# Designing a minibinder against the arsenical resistance operon repressor

The target is the bacterial arsenical resistance operon repressor.

Target sequence: MDNTSCIRQQADIKQINRCKERVSELHGSFDYLSNGLELAGNNVRLKILFLIYEEKRLCVCDLSDILGMTISAISQHLRKLKDRKLIETEREAQTIFYSLTKEYEKMLEPFFKILDDNKILETI

Starting binder sequence: QDFSAWKEKFELFVDYANGKNPEEARQTITEDEMNILKSLMMEVFKEIPDEDPDEDAKLTEEQIELFKEKLKEYLAKQ

Backbone model:
């Protein structure tokens, strides 16, 4: 019997072609979102991004103290976030501060507002 | 400026970055020197393996040697 795992009598060619075109049109948007989700989907990086969002900017020493991690460990996460453009740096006098890029602040802000509202976390 | 003048500060900063003796580093290294060292240390983290660091991750020997080289290059330009 050749009819085994997936039975489909007829493909909807118009739907398939429309979906193909839609995915193609959104290629850059998929890359942007996929990149953001990949990096923010790490617990430590999510906390770093949230703290920087809440405080507007933080230095590596603050993040190390807050999260109880070595500066080496925090710096590696910050390098990943910066290389992928989720965060950017600003030098003020003698200190380097990290802040969210505008692009990824826009993407992440809804998720951070969910964290403040425990009702969503309780229902999930 | 010469690396020998910075050797103690470099070693204290490596300890500090690895979670050791933060008070000693803060007392010995000025804010300007600290920011120089932080900036140079960021350059030794290679573009990524997928694995993320442990909470207590330390600089590897390779990273420390590269960091030392970055500091020497910086000082030679001053």
């Amino acid at each position: 019997m050749d009819n085994t795992s997936c039975i489909r009598q007829q493909a909807d060619i118009k739907q398939i072609n429309r979906c193909k075109e839609r995915v193609s049109e959104l290629h850059g948007s998929f890359d942007y979102l996929s990149n953001g989700l990949e990096l923010a989907g790490n617990n430590v990086r999510l906390k770093i991004l949230f703290l920087i969002y809440e405080e507007k900017r933080l230095c590596v020493c603050d993040l190390s103290d807050i999260l109880g991690m070595t500066i080496s460990a925090i710096s590696q996460h910050l390098r990943k976030l910066k290389d992928r453009k989720l965060i950017e740096t600003e030098r003020e006098a003698q200190t380097i501060f990290y802040s969210l890029t505008k692009e990824y602040e826009k993407m992440l802000e809804p998720f951070f507002k969910i964290l403040d509202d425990n009702k969503i976390l309780e229902t999930i | 400026q010469d690396f020998s003048a910075w050797k103690e500060k470099f070693e204290l900063f490596v300890d500090y970055a690895n979670g050791k003796n933060p008070e000693e580093a803060r007392q010995t290294i000025t804010e300007d020197e600290m920011n120089i060292l932080k900036s140079l240390m960021m350059e030794v983290f290679k573009e990524i393996p997928d694995e993320d660091p442990d909470e207590d991750a330390k600089l590897t020997e390779e990273q420390i040697e590269l960091f030392k080289e970055k500091l020497k290059e910086y000082l030679a330009k001053q």

All structures and binding outcomes here are computational predictions, and none has been measured.

## The binder's long loop and nearby helices

The first mutant combines p.Asn35Arg, p.Glu51Phe and p.Glu55Asp, and it comes out behind the starting binder, our baseline, in the prediction. In the baseline, binder Asn35 hydrogen-bonds to the backbone of target Gln94, the Glu51 backbone bonds to target Lys80, and Glu55 lies against target Met69 while pairing backbones with Thr70. The mutant cannot be placed reliably, so its contacts are unknown.

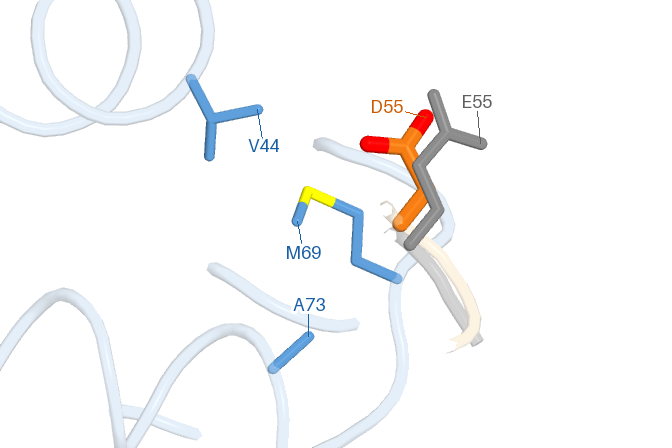
p.Glu55Asp near target Val44, Met69 and Ala73, with the old side chain gray, the new one orange and target residues blue. Only one of the repeated predictions is pictured each time, with dashes for its possible hydrogen bonds; the text goes by what most predictions agree on, which may be fewer bonds.

With p.Asn18Lys, p.Glu51Lys and p.Ala57Thr, predicted affinity decreases sharply. Binder Asn18 only grazes target Thr70 and Ser72 in the baseline, while Ala57 rests on target Ala73 and bonds through its backbone to Thr70. The added positive charge may suit this lysine- and arginine-bearing surface poorly, but there is no dependable model to check.

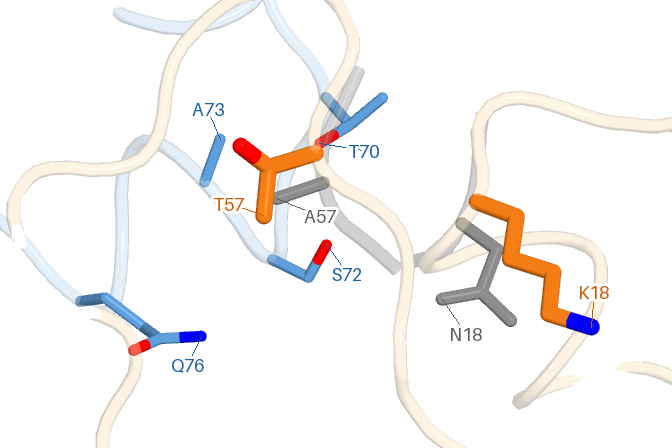
p.Ala57Thr and p.Asn18Lys beside target Thr70, Ser72, Ala73 and Gln76.

Pairing p.Phe45Thr with p.Asp56Glu also decreases predicted affinity. Binder Phe45 covers target Ser75, Gln76 and Arg79, whereas Asp56 hardly reaches target Thr70. Threonine may be too small to cover that patch, although the mutant's placement is uncertain.

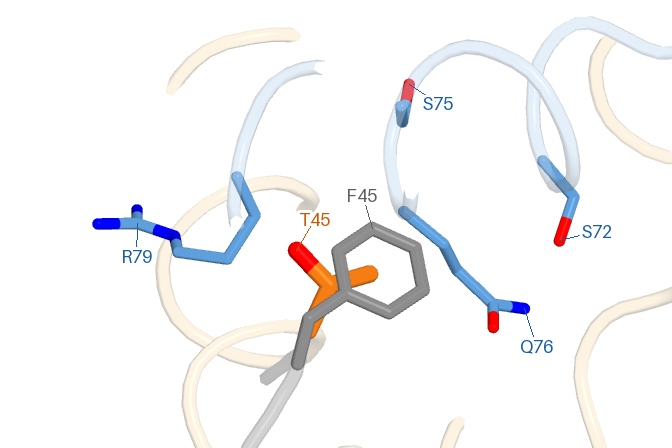
p.Phe45Thr beside target Ser72, Ser75, Gln76 and Arg79.

The mutant carrying p.Glu43Lys, p.Glu55Trp and p.Leu59Tyr comes out far behind in the prediction. Binder Glu43 and Leu59 originally just brush target Arg79 and Ser72, respectively, and tryptophan adds bulk where Glu55 meets target Met69. Without a trustworthy complex, the cause remains open.

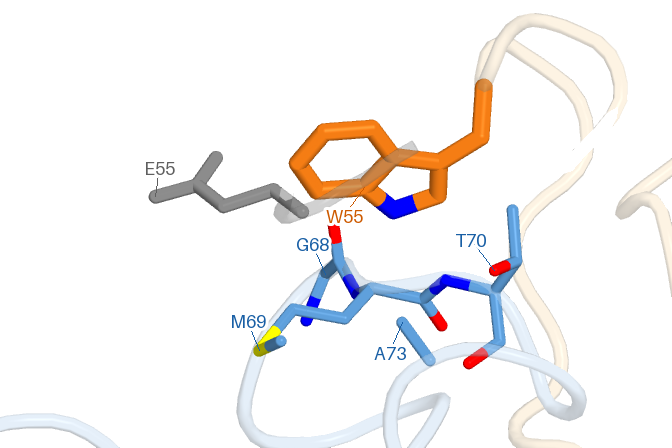
p.Glu55Trp, laid onto the earlier design's pose, near target Gly68, Met69, Thr70 and Ala73.

For p.Asn18Ser with p.Asp56Pro, predicted affinity decreases steeply. Both binder positions sit lightly near target Thr70, so their old contacts explain little, and the new ones cannot be resolved. Proline might distort the loop between binder residues 55 and 57, whose backbones both hold Thr70.

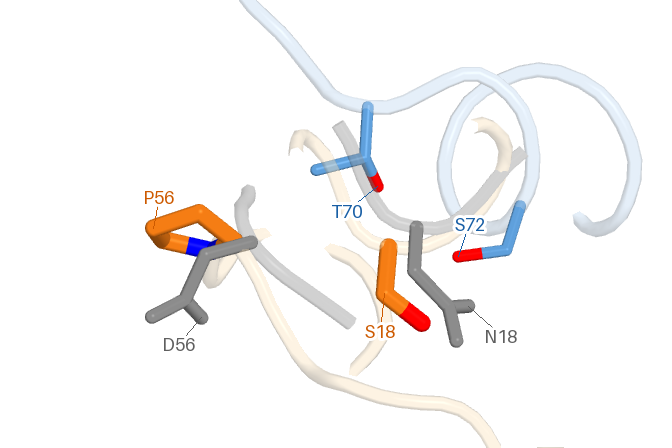
p.Asn18Ser and p.Asp56Pro near target Thr70 and Ser72.

## Helix 3 and the surface around target Ser72

On its own, p.Lys38Gln increases predicted affinity, and this mutant becomes the baseline. Binder Lys38 lay against target Val60, whereas glutamine hydrogen-bonds to target Ser75. A neutral amide probably suits this partly hydrophobic site better than a charge does. The gain comes even though binder Asp52 loses its salt bridges to target Arg45 and Lys80.

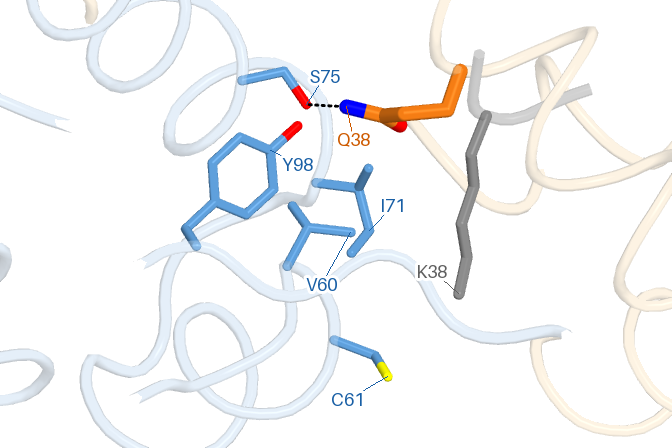
p.Lys38Gln among target Val60, Cys61, Ile71, Ser75 and Tyr98.

Adding p.Pro53Ile and p.Ala57Asn puts the design ahead in the prediction, and both are kept. Binder Ile53 covers target Ala73, Gln76 and His77 as proline did, while Asn57 retains alanine's contacts and adds a hydrogen bond to target Ser72. Elsewhere, binder Arg26 forms a salt bridge with target Asp65, and Gln38 reaches target Val60 and Tyr98. Either substitution could be responsible.

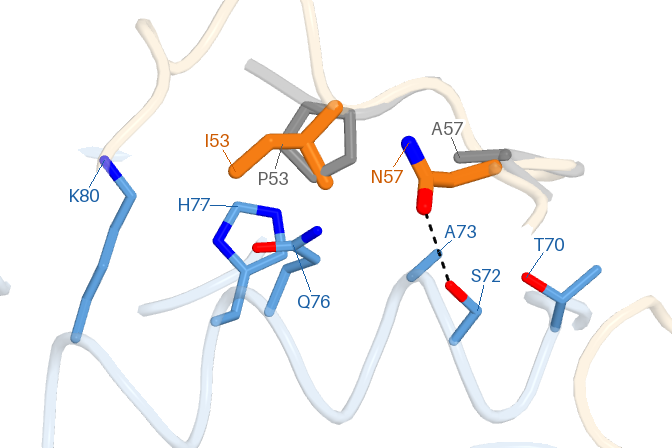
p.Pro53Ile and p.Ala57Asn with target Thr70, Ser72, Ala73, Gln76, His77 and Lys80.

The single substitution p.Ala17Asp decreases predicted affinity greatly. Binder Ala17 touches target Ile71 and pairs backbones with Ser72. Aspartate hydrogen-bonds to both, but binder Asn57 loses its bond to Ser72 and Met42 leaves target Leu78. Burying a carboxylate beside isoleucine likely costs more than the new bonds repay.

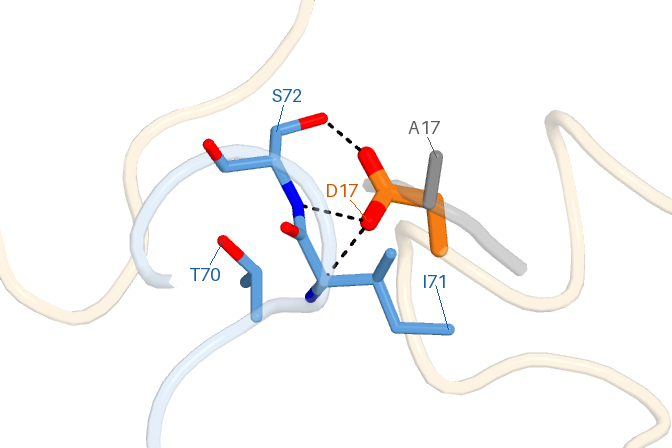
p.Ala17Asp against target Thr70, Ile71 and Ser72.

Together, p.Phe45Leu, p.Glu55Pro and p.Asn57Tyr leave predicted affinity essentially unchanged, and the baseline stays. Binder Leu45 covers target Ser75 and Gln76 as phenylalanine did. Pro55 keeps the backbone bond to target Thr70 but gives up Met69, while Tyr57 spreads over target Ser72, Ala73 and Gln76, hydrogen-bonding to the last. Gains and losses may cancel.

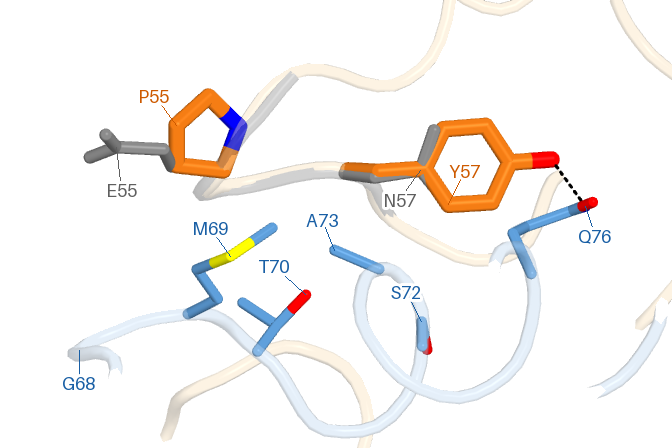
p.Asn57Tyr and p.Glu55Pro with target Gly68, Met69, Thr70, Ser72, Ala73 and Gln76.

Combining p.Glu31Ala, p.Asn35Ser and p.Asn57Tyr increases predicted affinity, giving a new baseline. Binder Ala31 largely surrenders glutamate's contacts with target Gln94 and Thr95. Ser35 bonds to the backbone of target Ile96, where asparagine bonded to that of Gln94. Tyr57 again lies across target Ser72, Ala73 and Gln76, a plausible fit for a flat ring with a polar tip, though its contribution is not isolated.

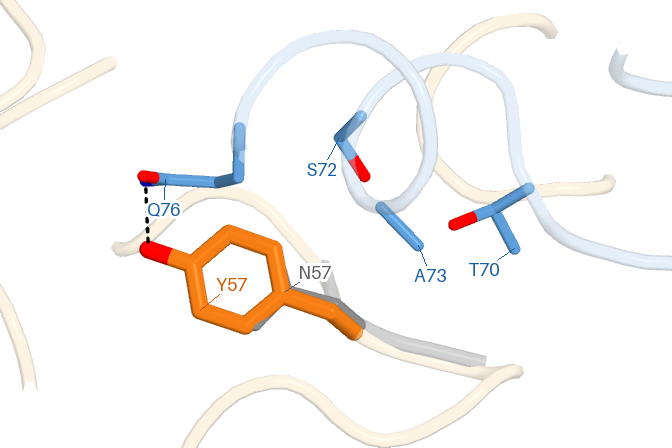
p.Asn57Tyr over target Thr70, Ser72, Ala73 and Gln76.

With p.Asp32Glu, the prediction stays about level, and the substitution is not kept. Binder Asp32 forms a salt bridge with target Arg91 and touches Gln94, while the longer glutamate only touches Gln94. That bridge apparently contributes little.

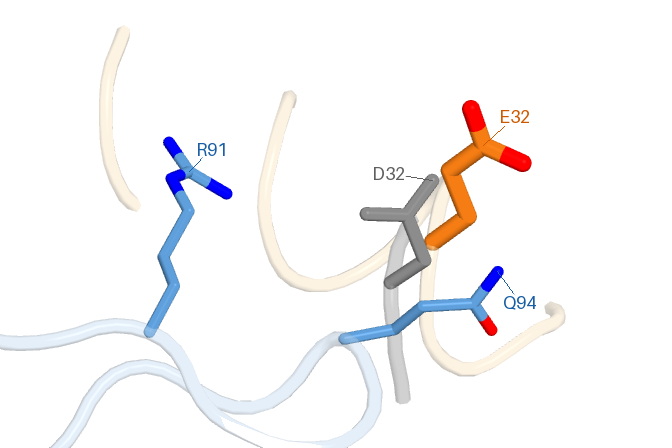
p.Asp32Glu near target Arg91 and Gln94.

## Target Ile71 and the neighbouring strands

Introducing p.Tyr16Trp, p.Ala17Arg and p.Glu47Asp leaves the mutant far behind in the prediction. Binder Trp16 keeps tyrosine's contact with target Ile71 but loses Cys61. Arg17 preserves alanine's contacts, and the shorter Asp47 loses glutamate's salt bridge to target Lys80. The bridge from binder Arg26 to target Asp65 also disappears, so the damage may have several sources.

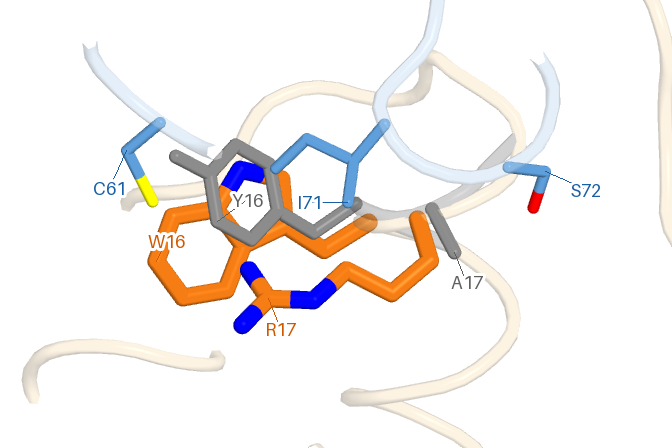
p.Ala17Arg and p.Tyr16Trp beside target Cys61, Ile71 and Ser72.

Predicted affinity decreases heavily with p.Ala17Gly and p.Asn18Leu. Glycine removes the binder methyl group that meets target Ile71 and tends to loosen helices, while leucine puts a hydrophobic group near target Thr70 and Ser72. Either could matter, but the mutant has no credible placement.

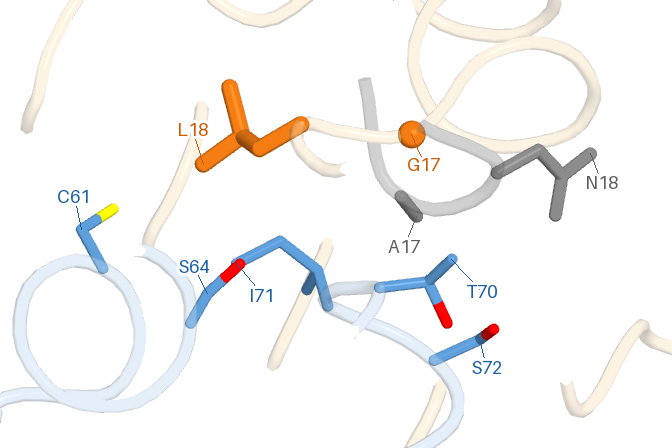
p.Ala17Gly and p.Asn18Leu near target Cys61, Ser64, Thr70, Ile71 and Ser72.

The combination of p.Met34Phe, p.Ser39Glu and p.Phe45Leu comes out ahead in the prediction and becomes the baseline. Binder Met34 scarcely reached target Cys61, whereas phenylalanine settles on both Val60 and Cys61. Glu39 leans on target Ile96, which serine only skimmed, and forms a salt bridge with Arg91. Leu45 stays on target Ser75 and Gln76 and keeps the backbone bond to Arg79, though it no longer rests against that residue. Better hydrophobic cover and charge pairing plausibly share the credit.

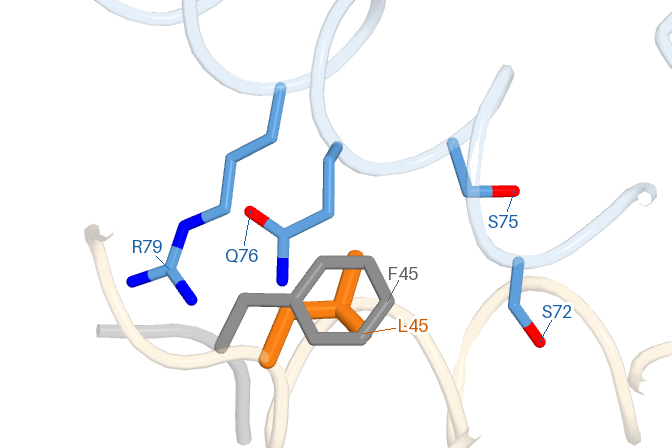
p.Phe45Leu beside target Ser72, Ser75, Gln76 and Arg79.

With p.Ala17Pro and p.Glu39His, predicted affinity decreases. Proline has no backbone NH to donate, and binder residue 17 trades its bonds to target Ile71 and Ser72 for contact with Gly68 and Met69. His39 makes no lasting contact, forfeiting the bridge to target Arg91. Both losses probably count.

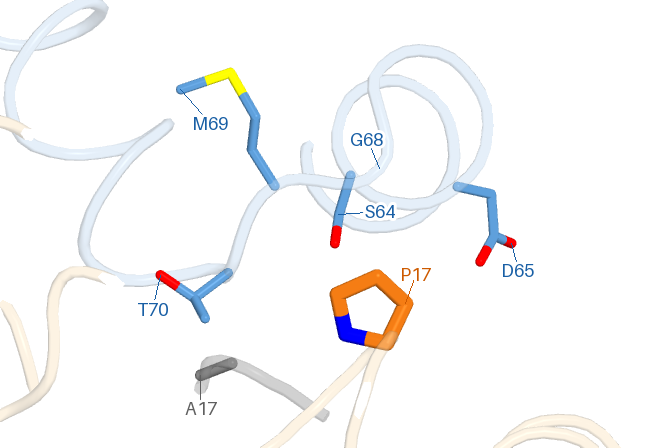
p.Ala17Pro, with the old binder laid onto the new pose, near target Ser64, Asp65, Gly68, Met69 and Thr70.

The pair p.Ser35Asn and p.Ile48Leu falls far behind in the prediction. Local contacts do not explain this: binder residue 35 still meets target Gln94 and Ile96, and residue 48 still meets target Gln76 and Lys80. However, binder Asn18 loses a hydrogen bond to target Ser72, and Glu39 loses its bridge to target Arg91, suggesting a wider shift in fit.

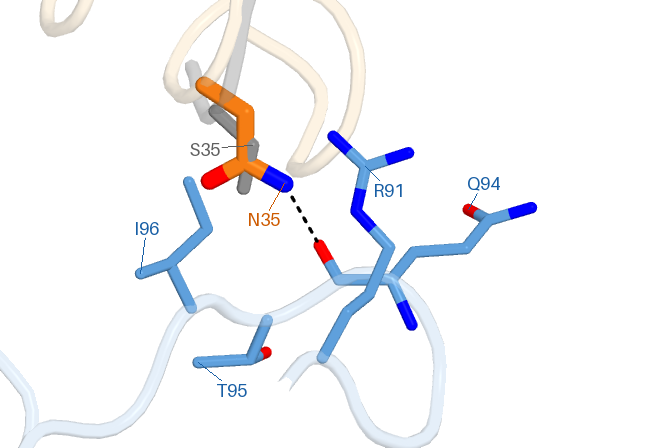
p.Ser35Asn beside target Arg91, Gln94, Thr95 and Ile96.

## Around target Asp65 and Lys80

Under p.Ala17Gly with p.Arg26Glu, predicted affinity decreases. Binder Gly17 keeps the backbone bonds but no longer nestles against target Ile71. The charge reversal at binder position 26 removes the salt bridge with target Asp65 and may repel it.

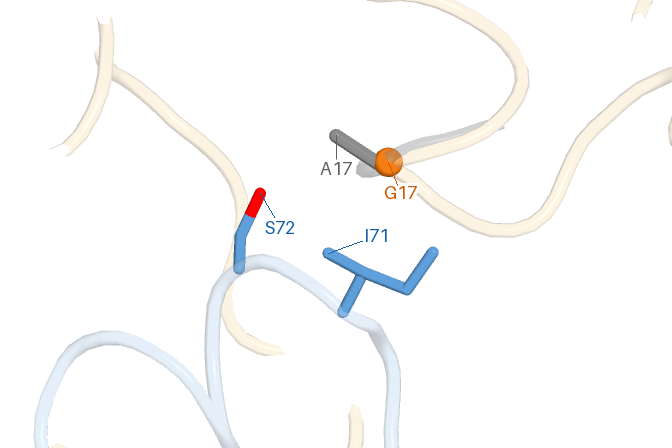
p.Ala17Gly beside target Ile71 and Ser72.

A mutant with p.Ala31His and p.Asp50Tyr comes out far behind in the prediction. Binder His31 rests on target Gln94, which alanine only grazed. In this baseline, binder Asp50 hydrogen-bonds to target Asn42 and forms salt bridges with Arg45 and Lys80. Tyrosine abandons these for target Gln76 and the Ala73 backbone, and leaving that basic cluster is the likelier cause.

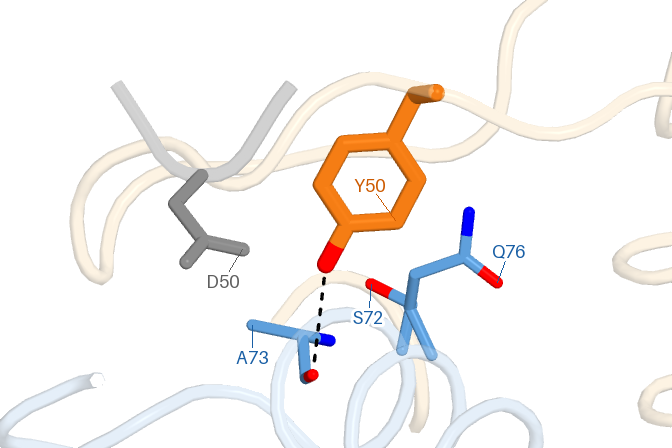
p.Asp50Tyr, with the old binder laid onto the new pose, near target Ser72, Ala73 and Gln76.

## The interface as a whole

The best design carries p.Glu31Ala, p.Met34Phe, p.Asn35Ser, p.Lys38Gln, p.Ser39Glu, p.Phe45Leu, p.Pro53Ile and p.Ala57Tyr relative to the start. Its predicted affinity is far higher, and its interface is modelled with confidence.

Final binder sequence: QDFSAWKEKFELFVDYANGKNPEEARQTITADEFSILQELMMEVLKEIPDEDIDEDYKLTEEQIELFKEKLKEYLAKQ

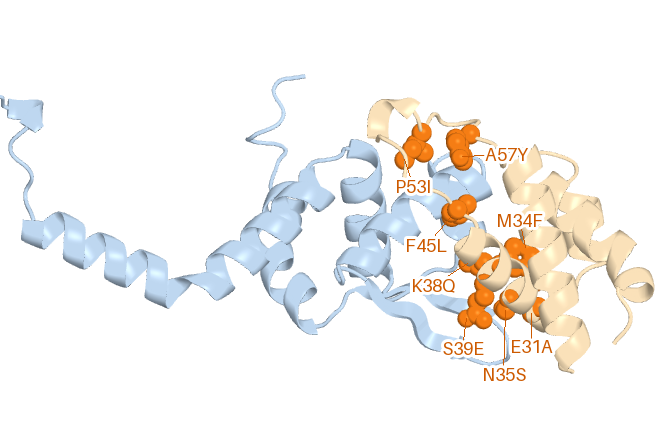
The final complex, with the target pale blue, the binder pale orange and side chains that differ from the start as orange spheres.

The predictions favor a binder that holds the backbone of target Thr70 to Ser72 through residues 17, 55 and 57. Alanine suits position 17, against target Ile71, and tyrosine at 57 can span target Ser72, Ala73 and Gln76. They also favor hydrophobic cover, with binder Tyr16 and Phe34 around target Val60, Cys61 and Ile71, and Met42, Leu45, Ile48 and Ile53 along the target helix from Ala73 to Lys80. Neutral polar side chains fit binder positions 35 and 38, with the clearest evidence for Gln38.

Favored charges complement the target: binder Arg26 faces target Asp65, Glu39 faces target Arg91, and Asp50 faces target Arg45 and Lys80. The predictions argue against breaking these pairs or replacing Ala17, especially with aspartate, although most of this evidence comes from combined substitutions.